# Substitutions in an antibody Fv modelled against a Fructobacillus acetyltransferase

The target is ribosomal-protein-alanine N-acetyltransferase from Fructobacillus.

Target sequence: MLRAATNEDLEMIAGIAESAFGQHNPLPRNLIAQQLSAGRVSYLIDGSGAAFISFSQVLDEIEIYDLAVVKGRQGQGIGQVLFNTFLQEYADNHFFLEVAEGNLAARHIYEKMGFQQYHERSNYYQDGQTAILMEKKP

Starting Fv: VH: EVQLVQSGAEVKKPGASVKVSCKASGYTFTRYSIHWVRQAPGQGLEWIGGIFFRLGTKVYRRKFQGRVTMTADTSTSTVYMELSSLRSEDTAVYYCARLVGTGTLDVWGQGTLVTVSS VL: DVQVTQSPSSLSASVGDRVTITCRSSQSDTELIELAVYSWYLHKPGKAPQLLIYEASRRASGVPDRFSGSGSGTDFTLTISSLQPEDFATYYCMQRYVLLATFGQGTKVEIK

A model of the two together, with the target as the first chain:
Amino acid sequence: MLRAATNEDLEMIAGIAESAFGQHNPLPRNLIAQQLSAGRVSYLIDGSGAAFISFSQVLDEIEIYDLAVVKGRQGQGIGQVLFNTFLQEYADNHFFLEVAEGNLAARHIYEKMGFQQYHERSNYYQDGQTAILMEKKP
Amino acid sequence: EVQLVQSGAEVKKPGASVKVSCKASGYTFTRYSIHWVRQAPGQGLEWIGGIFFRLGTKVYRRKFQGRVTMTADTSTSTVYMELSSLRSEDTAVYYCARLVGTGTLDVWGQGTLVTVSS
Amino acid sequence: DVQVTQSPSSLSASVGDRVTITCRSSQSDTELIELAVYSWYLHKPGKAPQLLIYEASRRASGVPDRFSGSGSGTDFTLTISSLQPEDFATYYCMQRYVLLATFGQGTKVEIK
């Protein structure tokens, strides 16, 4: 069961992000606070409070940003359920996402799920990898 | 009582193809994906691929891409795996299995021995 | 490509021993490991594999409570608290990542 986050969920989201990403955490507390306050980025939290997915939506276009599961709960299927539920609930939208060029397994699977590469951005990630930009049409 | 029942053993020559069937019963056939796993003599389990009815897609391990085809007949609740251009290293027991929940193979077929020899 | 490595590859043990098998994925936390799910299987010669543990730590129906799973991230453990005669088999972890699956190389548990 997914629920939309409010400003009251700031500490929960920040805790999940710190646990999941550790040293590489792209979501410091103050950034999450700005995102929740501004309302341009939405967070959906799973029923256990252990995971979230973040995205933005303009009309029928959705950009998927981050999927996080607390470290101690990873490998239990929480992330898969969250991602699949999100895609089903928002299935009428045009999805966009980014994936590292070296993550060939994820690229292949996203293609089988209906995502297609439409662009790439060289030297996008901190390690110098190219980002593969993918889209899934409704 | 969920069951997966596979076709019988096959002996093939190199270069031929084999088509193994897996008939499902005891559940709504298209609700869950069916996957194929093999074990060659002295080797571990190796995932080949799966057919995902609800997503309308098939996913194969890269090693088998181009040689494997998975199909289904919903009227008979049967999945088929066809492996072409057989080599001696394709000698193995081939299993079908149902994937449920967040990605577990809970029910397995009895296995089909495929022997590839001259 | 994801690699899943089990340790040890084999072991000898006596009835009553505590047995621990580990499973490690080659993925880093920058590769969406949140989408991975782990399970454990038992396989005896001449029989189909049998599900033991799903979702990292949950026992499948009918599996004795001497089997337990633990771990998180990319490191997972199967524990048999008191080995029984019927437990001599080969054990496999499997990672499910999005639509792909990868088995570990297996751990053979033999009677001493």

Residues are numbered sequentially along each chain, not by an antibody convention. All structures and effects on binding described here are computed predictions, not measurements.

The site on the target includes a strand bearing Leu67 and Val69, a loop around Gln74 to Gly77, and a helix carrying Gln80 and Phe83. It extends to Asn103 and the helix that follows, which presents Ala106, Ile109, Tyr110, Lys112 and Met113. The starting Fv cannot be placed reliably on the target, and it serves as the first reference for comparison.

## 1. Light-chain Ile33Asp and Tyr97Arg

With light-chain Ile33Asp and Tyr97Arg, the modelled interaction gets weaker than that of the starting Fv. Both substitutions put a charge in place of a largely nonpolar side chain. Neither design has a dependable pose, so contacts cannot explain the difference, and the starting sequence is kept.

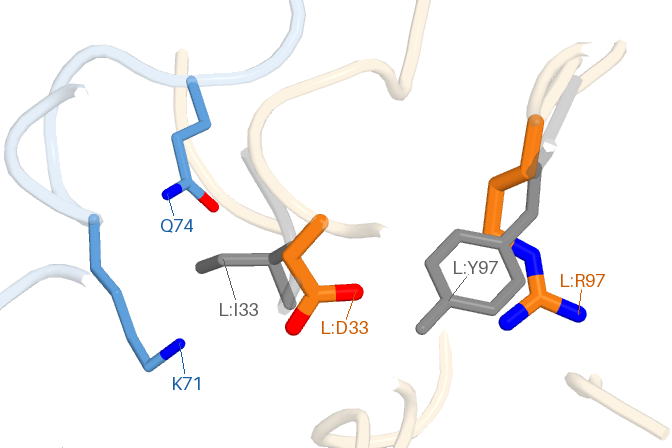
Light-chain Tyr97Arg and Ile33Asp are shown with target Lys71 and Gln74, the old binder overlaid on the new pose, with old side chains gray, new ones orange and target residues blue. The close-ups each come from a single predicted structure, whose polar contacts are dashed; the discussion ignores those that don't recur across predictions.

## 2. Light-chain Glu31Ile

Light-chain Glu31Ile, in CDR-L1, makes the modelled interaction much stronger. The Fv now takes a defined position, with Ile31 against target Leu67 and Phe83. These nonpolar side chains offer nothing to offset the cost of burying a carboxylate, which probably explains the preference for isoleucine. This mutant becomes the best design so far.

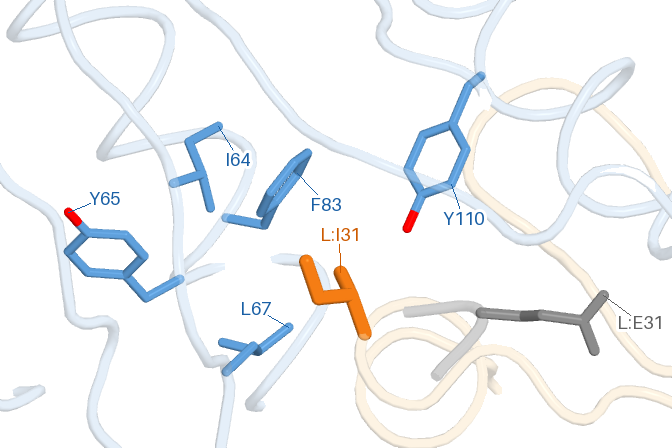
Light-chain Glu31Ile is shown with target Leu67, Phe83 and Tyr110, the old binder overlaid on the new pose.

## 3. Light-chain Leu32Val

The modelled interaction gets much weaker with light-chain Leu32Val. Leucine rests against target Ala106, Ile109 and Tyr110, whereas valine only grazes target Ala105. Although neighbouring CDR-L1 residues find new contacts, hydrogen bonds are lost from light-chain Gln27 to target Asn103 and from the heavy-chain Thr102 backbone to target Gln80. Valine, shorter and branched nearer the backbone, seems unable to fill the space against this helix. Leu32 stays.

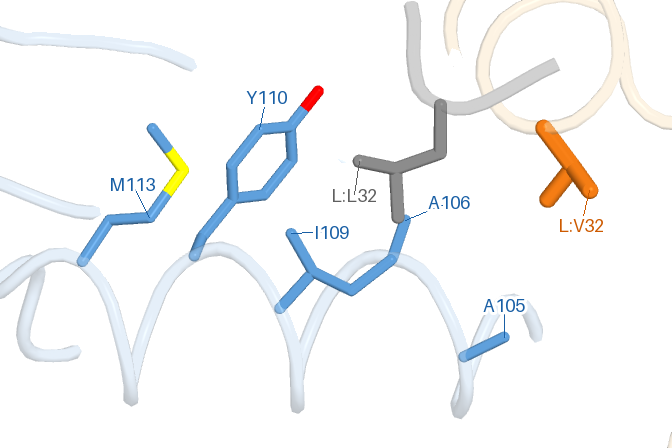
Light-chain Leu32Val is shown with target Ala105, Ala106, Ile109 and Tyr110.

## 4. Light-chain Leu32Met and Leu100Gln

Combining light-chain Leu32Met and Leu100Gln greatly weakens the modelled interaction, and the pair is dropped. Met32 keeps target Ile109 but loses Ala106 and Tyr110. In CDR-L3, Leu100 lies along target His108, Ile109 and Lys112, while the polar glutamine scarcely reaches Lys112. Both substitutions reduce contact with the same helix, and their shares of the loss cannot be separated.

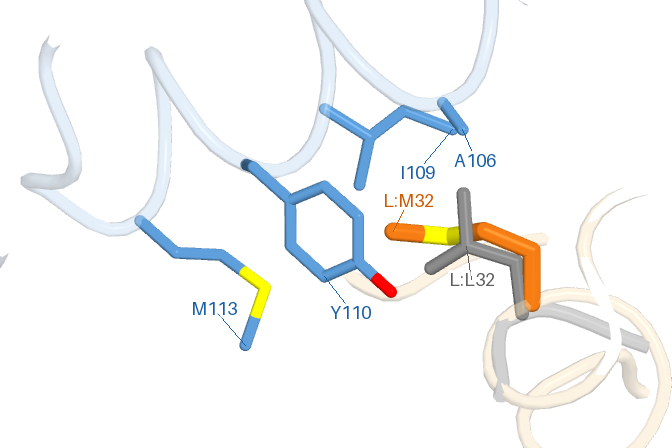
Light-chain Leu32Met appears with target Ala106, Ile109, Tyr110 and Met113.

## 5. Heavy-chain Thr30Arg and light-chain Ile31Glu

Heavy-chain Thr30Arg with light-chain Ile31Glu gives a much weaker modelled interaction, and neither is kept. The heavy-chain position, in CDR-H1, has no consistent target contact with either side chain. Light-chain Glu31 leaves target Leu67 and Phe83 for Asn103, to which its backbone hydrogen-bonds, and the Fv shifts on the target. Given mutant 2, the return of glutamate is the likelier cause.

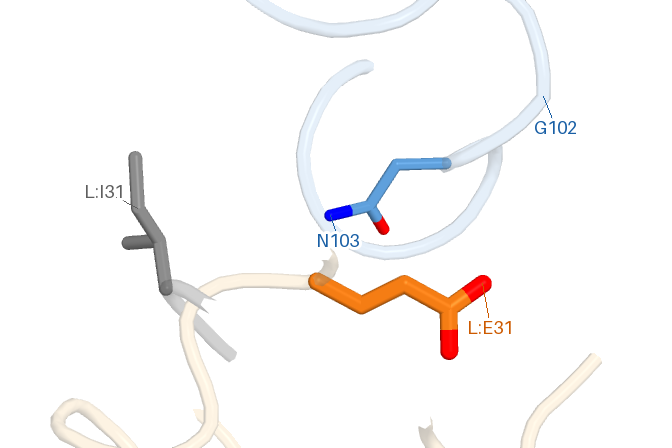
Light-chain Ile31Glu is shown with target Gly102 and Asn103, the old binder overlaid on the new pose.

## 6. Light-chain Leu100Trp

Light-chain Leu100Trp weakens the modelled interaction. Tryptophan retains target His108 but gives up Ile109 and Lys112, and heavy-chain Val59 also parts from target Lys112. The rigid indole probably follows the helix surface less well than leucine does, despite its greater size. Leu100 is retained.

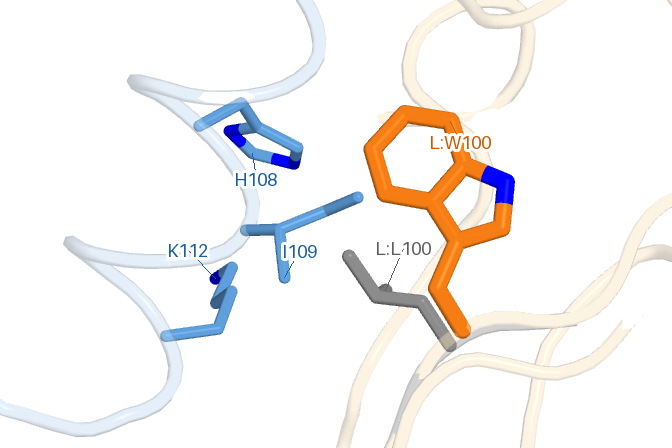
Light-chain Leu100Trp is drawn with target His108, Ile109 and Lys112.

## 7. Light-chain Arg96Ser

A weaker modelled interaction follows light-chain Arg96Ser, in CDR-L3, so the best design so far is unchanged. Arginine only brushes target Gln80, and serine makes no lasting contact. Nearby, target Gln80 loses its contact with light-chain Val37 and exchanges a hydrogen bond with the backbone of light-chain Val98 for one with that of Leu35. Light-chain Leu100 also loses target Lys112. Position 96 may therefore act indirectly, by supporting the surrounding loops.

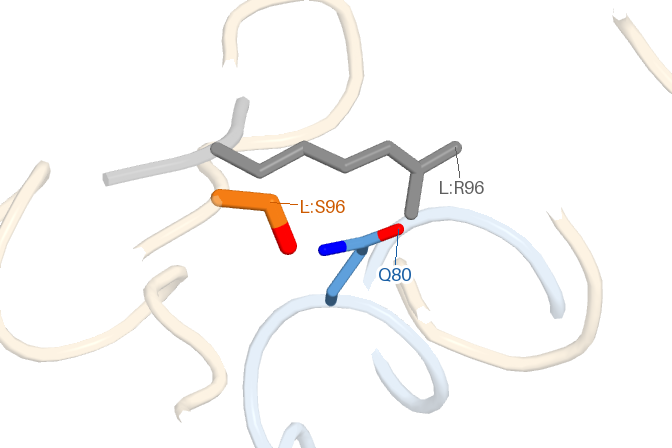
Light-chain Arg96Ser is shown with target Gln80.

## 8. Light-chain Thr30Pro and Tyr97Leu

Together, light-chain Thr30Pro and Tyr97Leu strengthen the modelled interaction, and both are carried forward. Their own contacts do not explain the gain, since position 30 still skims target Leu67 and position 97 still meets target Ile109. Light-chain Val98 gains contact with target Ile109, but other contacts disappear, including a hydrogen bond from light-chain Glu34 to the target Val69 backbone. Proline may stiffen CDR-L1, or leucine may let CDR-L3 settle against the helix, but neither is tested alone.

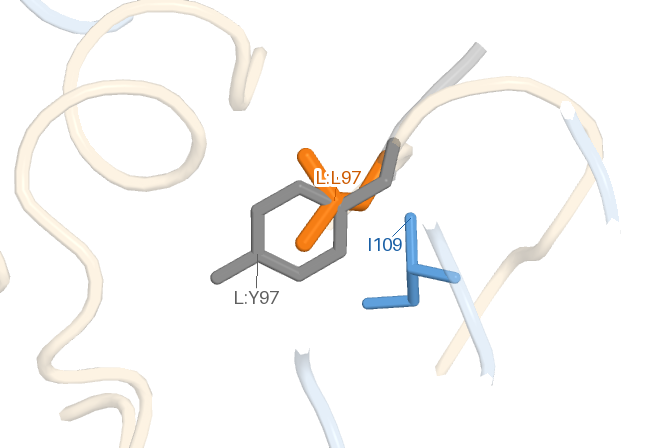
Light-chain Tyr97Leu appears with target Ile109.

## 9. Light-chain Ile31Glu and Val37Thr

The mutant carrying light-chain Ile31Glu and Val37Thr has a far weaker modelled interaction and is set aside. In the best design so far, Ile31 contacts target Leu67, and Val37 lies against target Gly77 and Gln80. With both positions made more polar, the Fv has no reliable placement. The charge at position 31 is a plausible cause, though threonine may contribute.

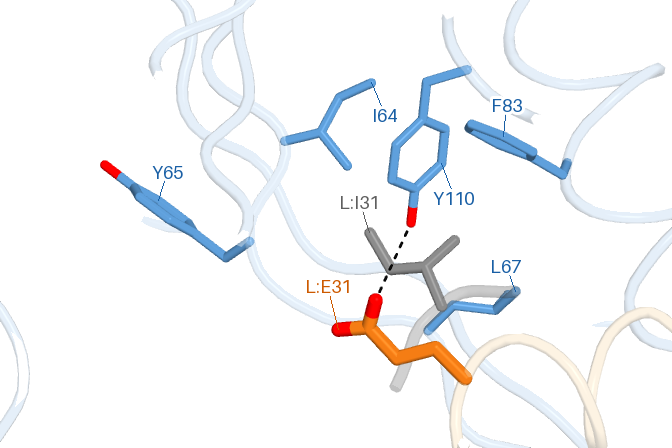
Light-chain Ile31Glu is drawn with target Ile64, Tyr65, Leu67, Phe83 and Tyr110.

## 10. Heavy-chain Thr102Ile

Heavy-chain Thr102Ile, in CDR-H3, leaves the modelled interaction about the same and is not adopted. Threonine touches target Gly77 and hydrogen-bonds through its backbone to target Gln80, while isoleucine lies against both without that bond. Meanwhile, target Gln80 gains a hydrogen bond with the light-chain Val98 backbone and a contact with light-chain Leu35. These exchanges appear to balance, suggesting that the threonine hydroxyl is dispensable.

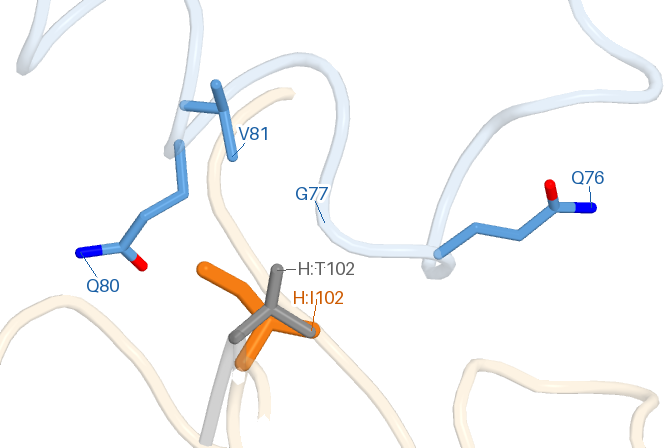
Heavy-chain Thr102Ile is shown with target Gln76, Gly77, Gln80 and Val81.

## 11. Light-chain Asp29Ile and Leu99Arg

The modelled interaction weakens sharply with light-chain Asp29Ile and Leu99Arg, and neither is retained. Asp29 sits against target Ala106 and Tyr110 and hydrogen-bonds to the tyrosine. The isoleucine side chain cannot form that bond and lies instead against target Asn103, which loses its hydrogen bonds with light-chain Gln27 and Ser28. Arg99 bonds to the backbone of target Lys112, a residue that leucine hardly reached. Disruption of the CDR-L1 polar network probably outweighs this addition, although the two effects are not separated.

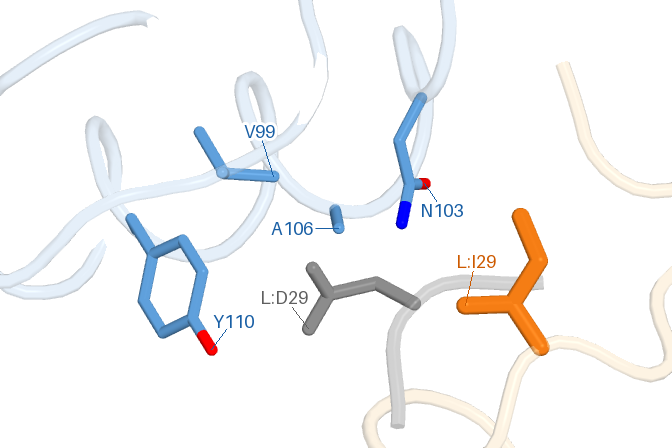
Light-chain Asp29Ile appears with target Val99, Asn103, Ala106 and Tyr110.

## 12. Light-chain Ala36Met and Tyr38Ala

Light-chain Ala36Met and Tyr38Ala, both in CDR-L1, make the modelled interaction weaker and are discarded. Position 36 remains in marginal contact with the target loop around Gly75, and position 38 keeps its backbone-to-backbone hydrogen bond with that glycine. Light-chain Glu34 and Leu35 even gain contacts, so the interface offers no clear explanation. The changes in bulk might instead disturb packing within the antibody.

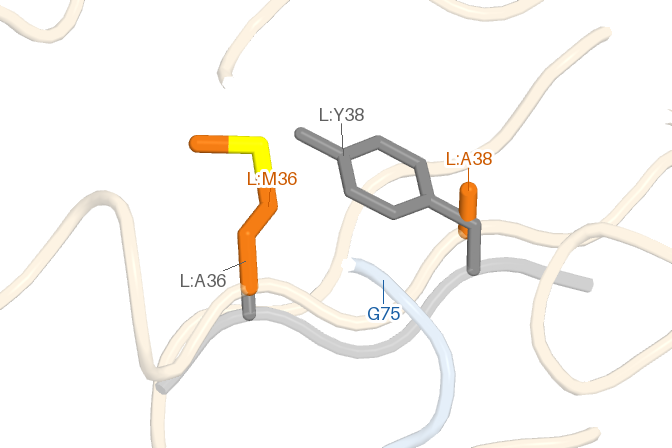
Light-chain Ala36Met and Tyr38Ala are shown with target Gly75.

## 13. Light-chain Ala56Val

With light-chain Ala56Val, in CDR-L2, the modelled interaction is essentially unchanged. Valine keeps the contact with target Gly75 and extends to Gln76, while light-chain framework residue Phe76 loses target Gln74. The position seems to have room for a slightly larger side chain without benefiting from it. Ala56 remains.

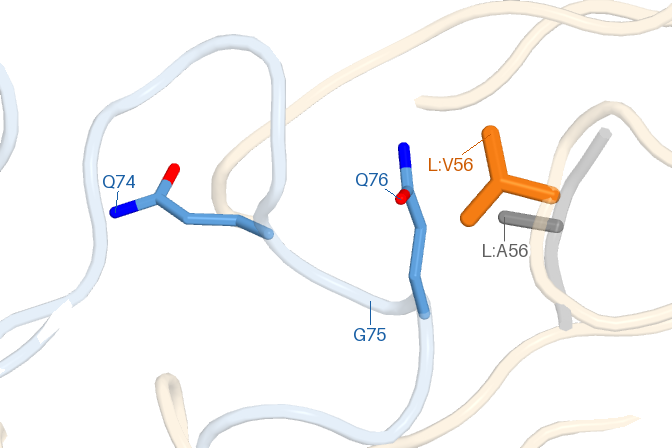
Light-chain Ala56Val is drawn with target Gln74, Gly75 and Gln76.

## 14. Light-chain Ile31Val and Glu55Leu

Pairing light-chain Ile31Val with Glu55Leu makes the modelled interaction much weaker, and the pair is not kept. Beforehand, Ile31 meets target Leu67 and Glu55, in CDR-L2, meets target Gln76. Afterwards, no dependable pose emerges. Valine may be too short for the nonpolar patch, or leucine may suit the polar glutamine poorly, and this mutant cannot distinguish the two.

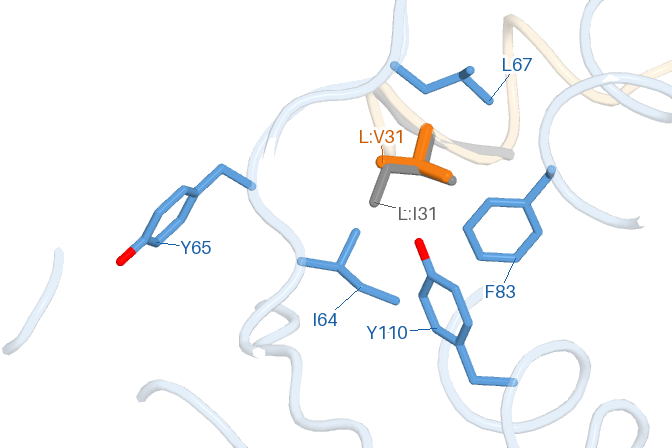
Light-chain Ile31Val is shown with target Leu67, Phe83 and Tyr110.

## 15. Light-chain Ile31Glu

Light-chain Ile31Glu greatly weakens the modelled interaction, so isoleucine stays. Glutamate gives up target Leu67 and hydrogen-bonds to target Tyr110. Light-chain Gln27 and Ser28 lose their bonds to target Asn103, which pairs with light-chain Asp29 instead. This single substitution shows that glutamate at position 31 is enough for a large predicted loss, as suspected in mutants 5 and 9. Its new hydrogen bond apparently cannot replace the nonpolar contact.

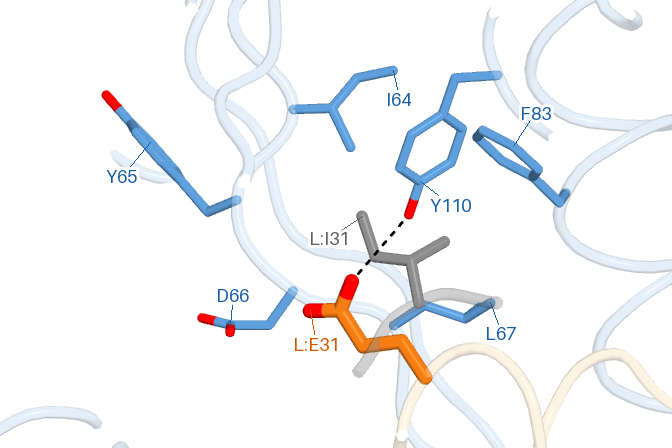
Light-chain Ile31Glu appears with target Tyr65, Asp66, Leu67, Phe83 and Tyr110.

## 16. Light-chain Leu35Phe and Val37Thr

Light-chain Leu35Phe with Val37Thr yields a much weaker modelled interaction, and both are dropped. Phenylalanine keeps the contacts of leucine with target Leu67 and Phe83 and adds Gly79, Gln80, Ile109 and Met113. Position 37 moves from target Gly77 and Gln80 to Gln76. Hydrogen bonds vanish between light-chain Gln27 and Ser28 and target Asn103, and between heavy-chain Thr102 and target Gln80. The larger ring may push CDR-L1 out of place, but Val37Thr, which is not tested alone, could also be responsible.

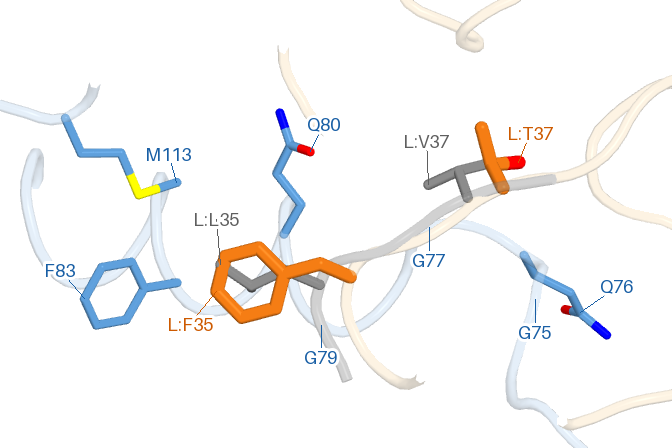
Light-chain Leu35Phe and Val37Thr are shown with target Gln76, Gly77, Gln80, Phe83 and Met113.

## 17. Light-chain Arg96Tyr

The modelled interaction gets stronger with light-chain Arg96Tyr, and the substitution is kept. Tyrosine, like arginine, makes only glancing contact with target Gln80, so direct contacts do not account for the gain. Taken with the weaker serine mutant, the result suggests that bulk here supports the binding loops, and that a neutral aromatic ring does so better than a flexible, charged side chain.

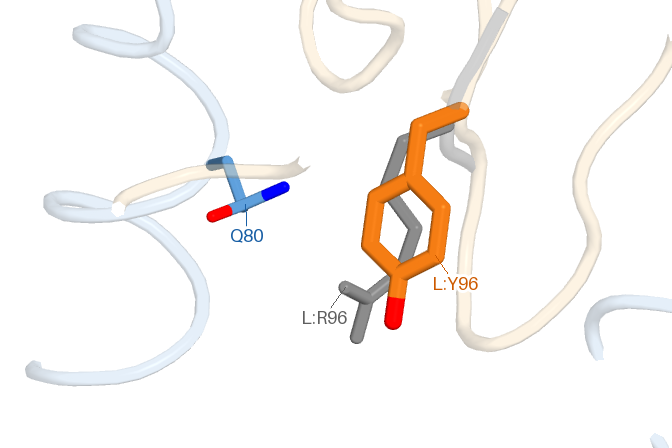
Light-chain Arg96Tyr is drawn with target Gln80.

## The best design and what the predictions favor

Mutant 17 is the best of the series, differing from the start by light-chain Thr30Pro, Glu31Ile, Arg96Tyr and Tyr97Leu. Its modelled interaction is far stronger than that of the starting Fv, and its interface is predicted with confidence.

Final Fv: VH: EVQLVQSGAEVKKPGASVKVSCKASGYTFTRYSIHWVRQAPGQGLEWIGGIFFRLGTKVYRRKFQGRVTMTADTSTSTVYMELSSLRSEDTAVYYCARLVGTGTLDVWGQGTLVTVSS VL: DVQVTQSPSSLSASVGDRVTITCRSSQSDPILIELAVYSWYLHKPGKAPQLLIYEASRRASGVPDRFSGSGSGTDFTLTISSLQPEDFATYYCMQYLVLLATFGQGTKVEIK

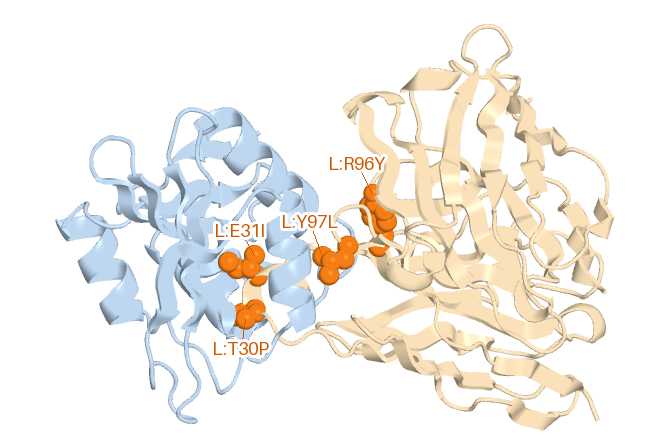
The whole final complex is shown with the target pale blue, the binder pale orange and the side chains that differ from the start as orange spheres.

The predictions favor an interface carried mainly by the light chain, with aliphatic CDR-L1 side chains at its centre. Light-chain Ile31 and Leu35 cover target Leu67 and Phe83, and light-chain Leu32 fits against target Ala106, Ile109 and Tyr110. CDR-L3 extends this nonpolar surface, with Leu97 and Val98 on target Ile109 and Val98 also on target Met113. Tyrosine is preferred at light-chain position 96, probably for indirect reasons, while Pro30 and Leu97 are supported only as a pair.

Around this centre, the favored design makes polar contacts. Light-chain Gln27 and Ser28 hydrogen-bond to target Asn103, light-chain Asp29 to target Tyr110, and light-chain Glu34 to target Gln74. The backbones of light-chain Tyr38 and heavy-chain Thr102 engage target Gly75 and Gln80, respectively. Isoleucine at heavy-chain position 102 and valine at light-chain position 56 are tolerated without predicted gain.

The clearest things to avoid in the light chain are glutamate at 31, the shorter valine at 32, the small serine at 96 and the bulky tryptophan at 100. Mutants that lose the bond between light-chain Gln27 and target Asn103 also fare poorly, even when they add contacts elsewhere. Overall, the predictions favor nonpolar side chains sized to fit the target surface while leaving the surrounding hydrogen bonds in place.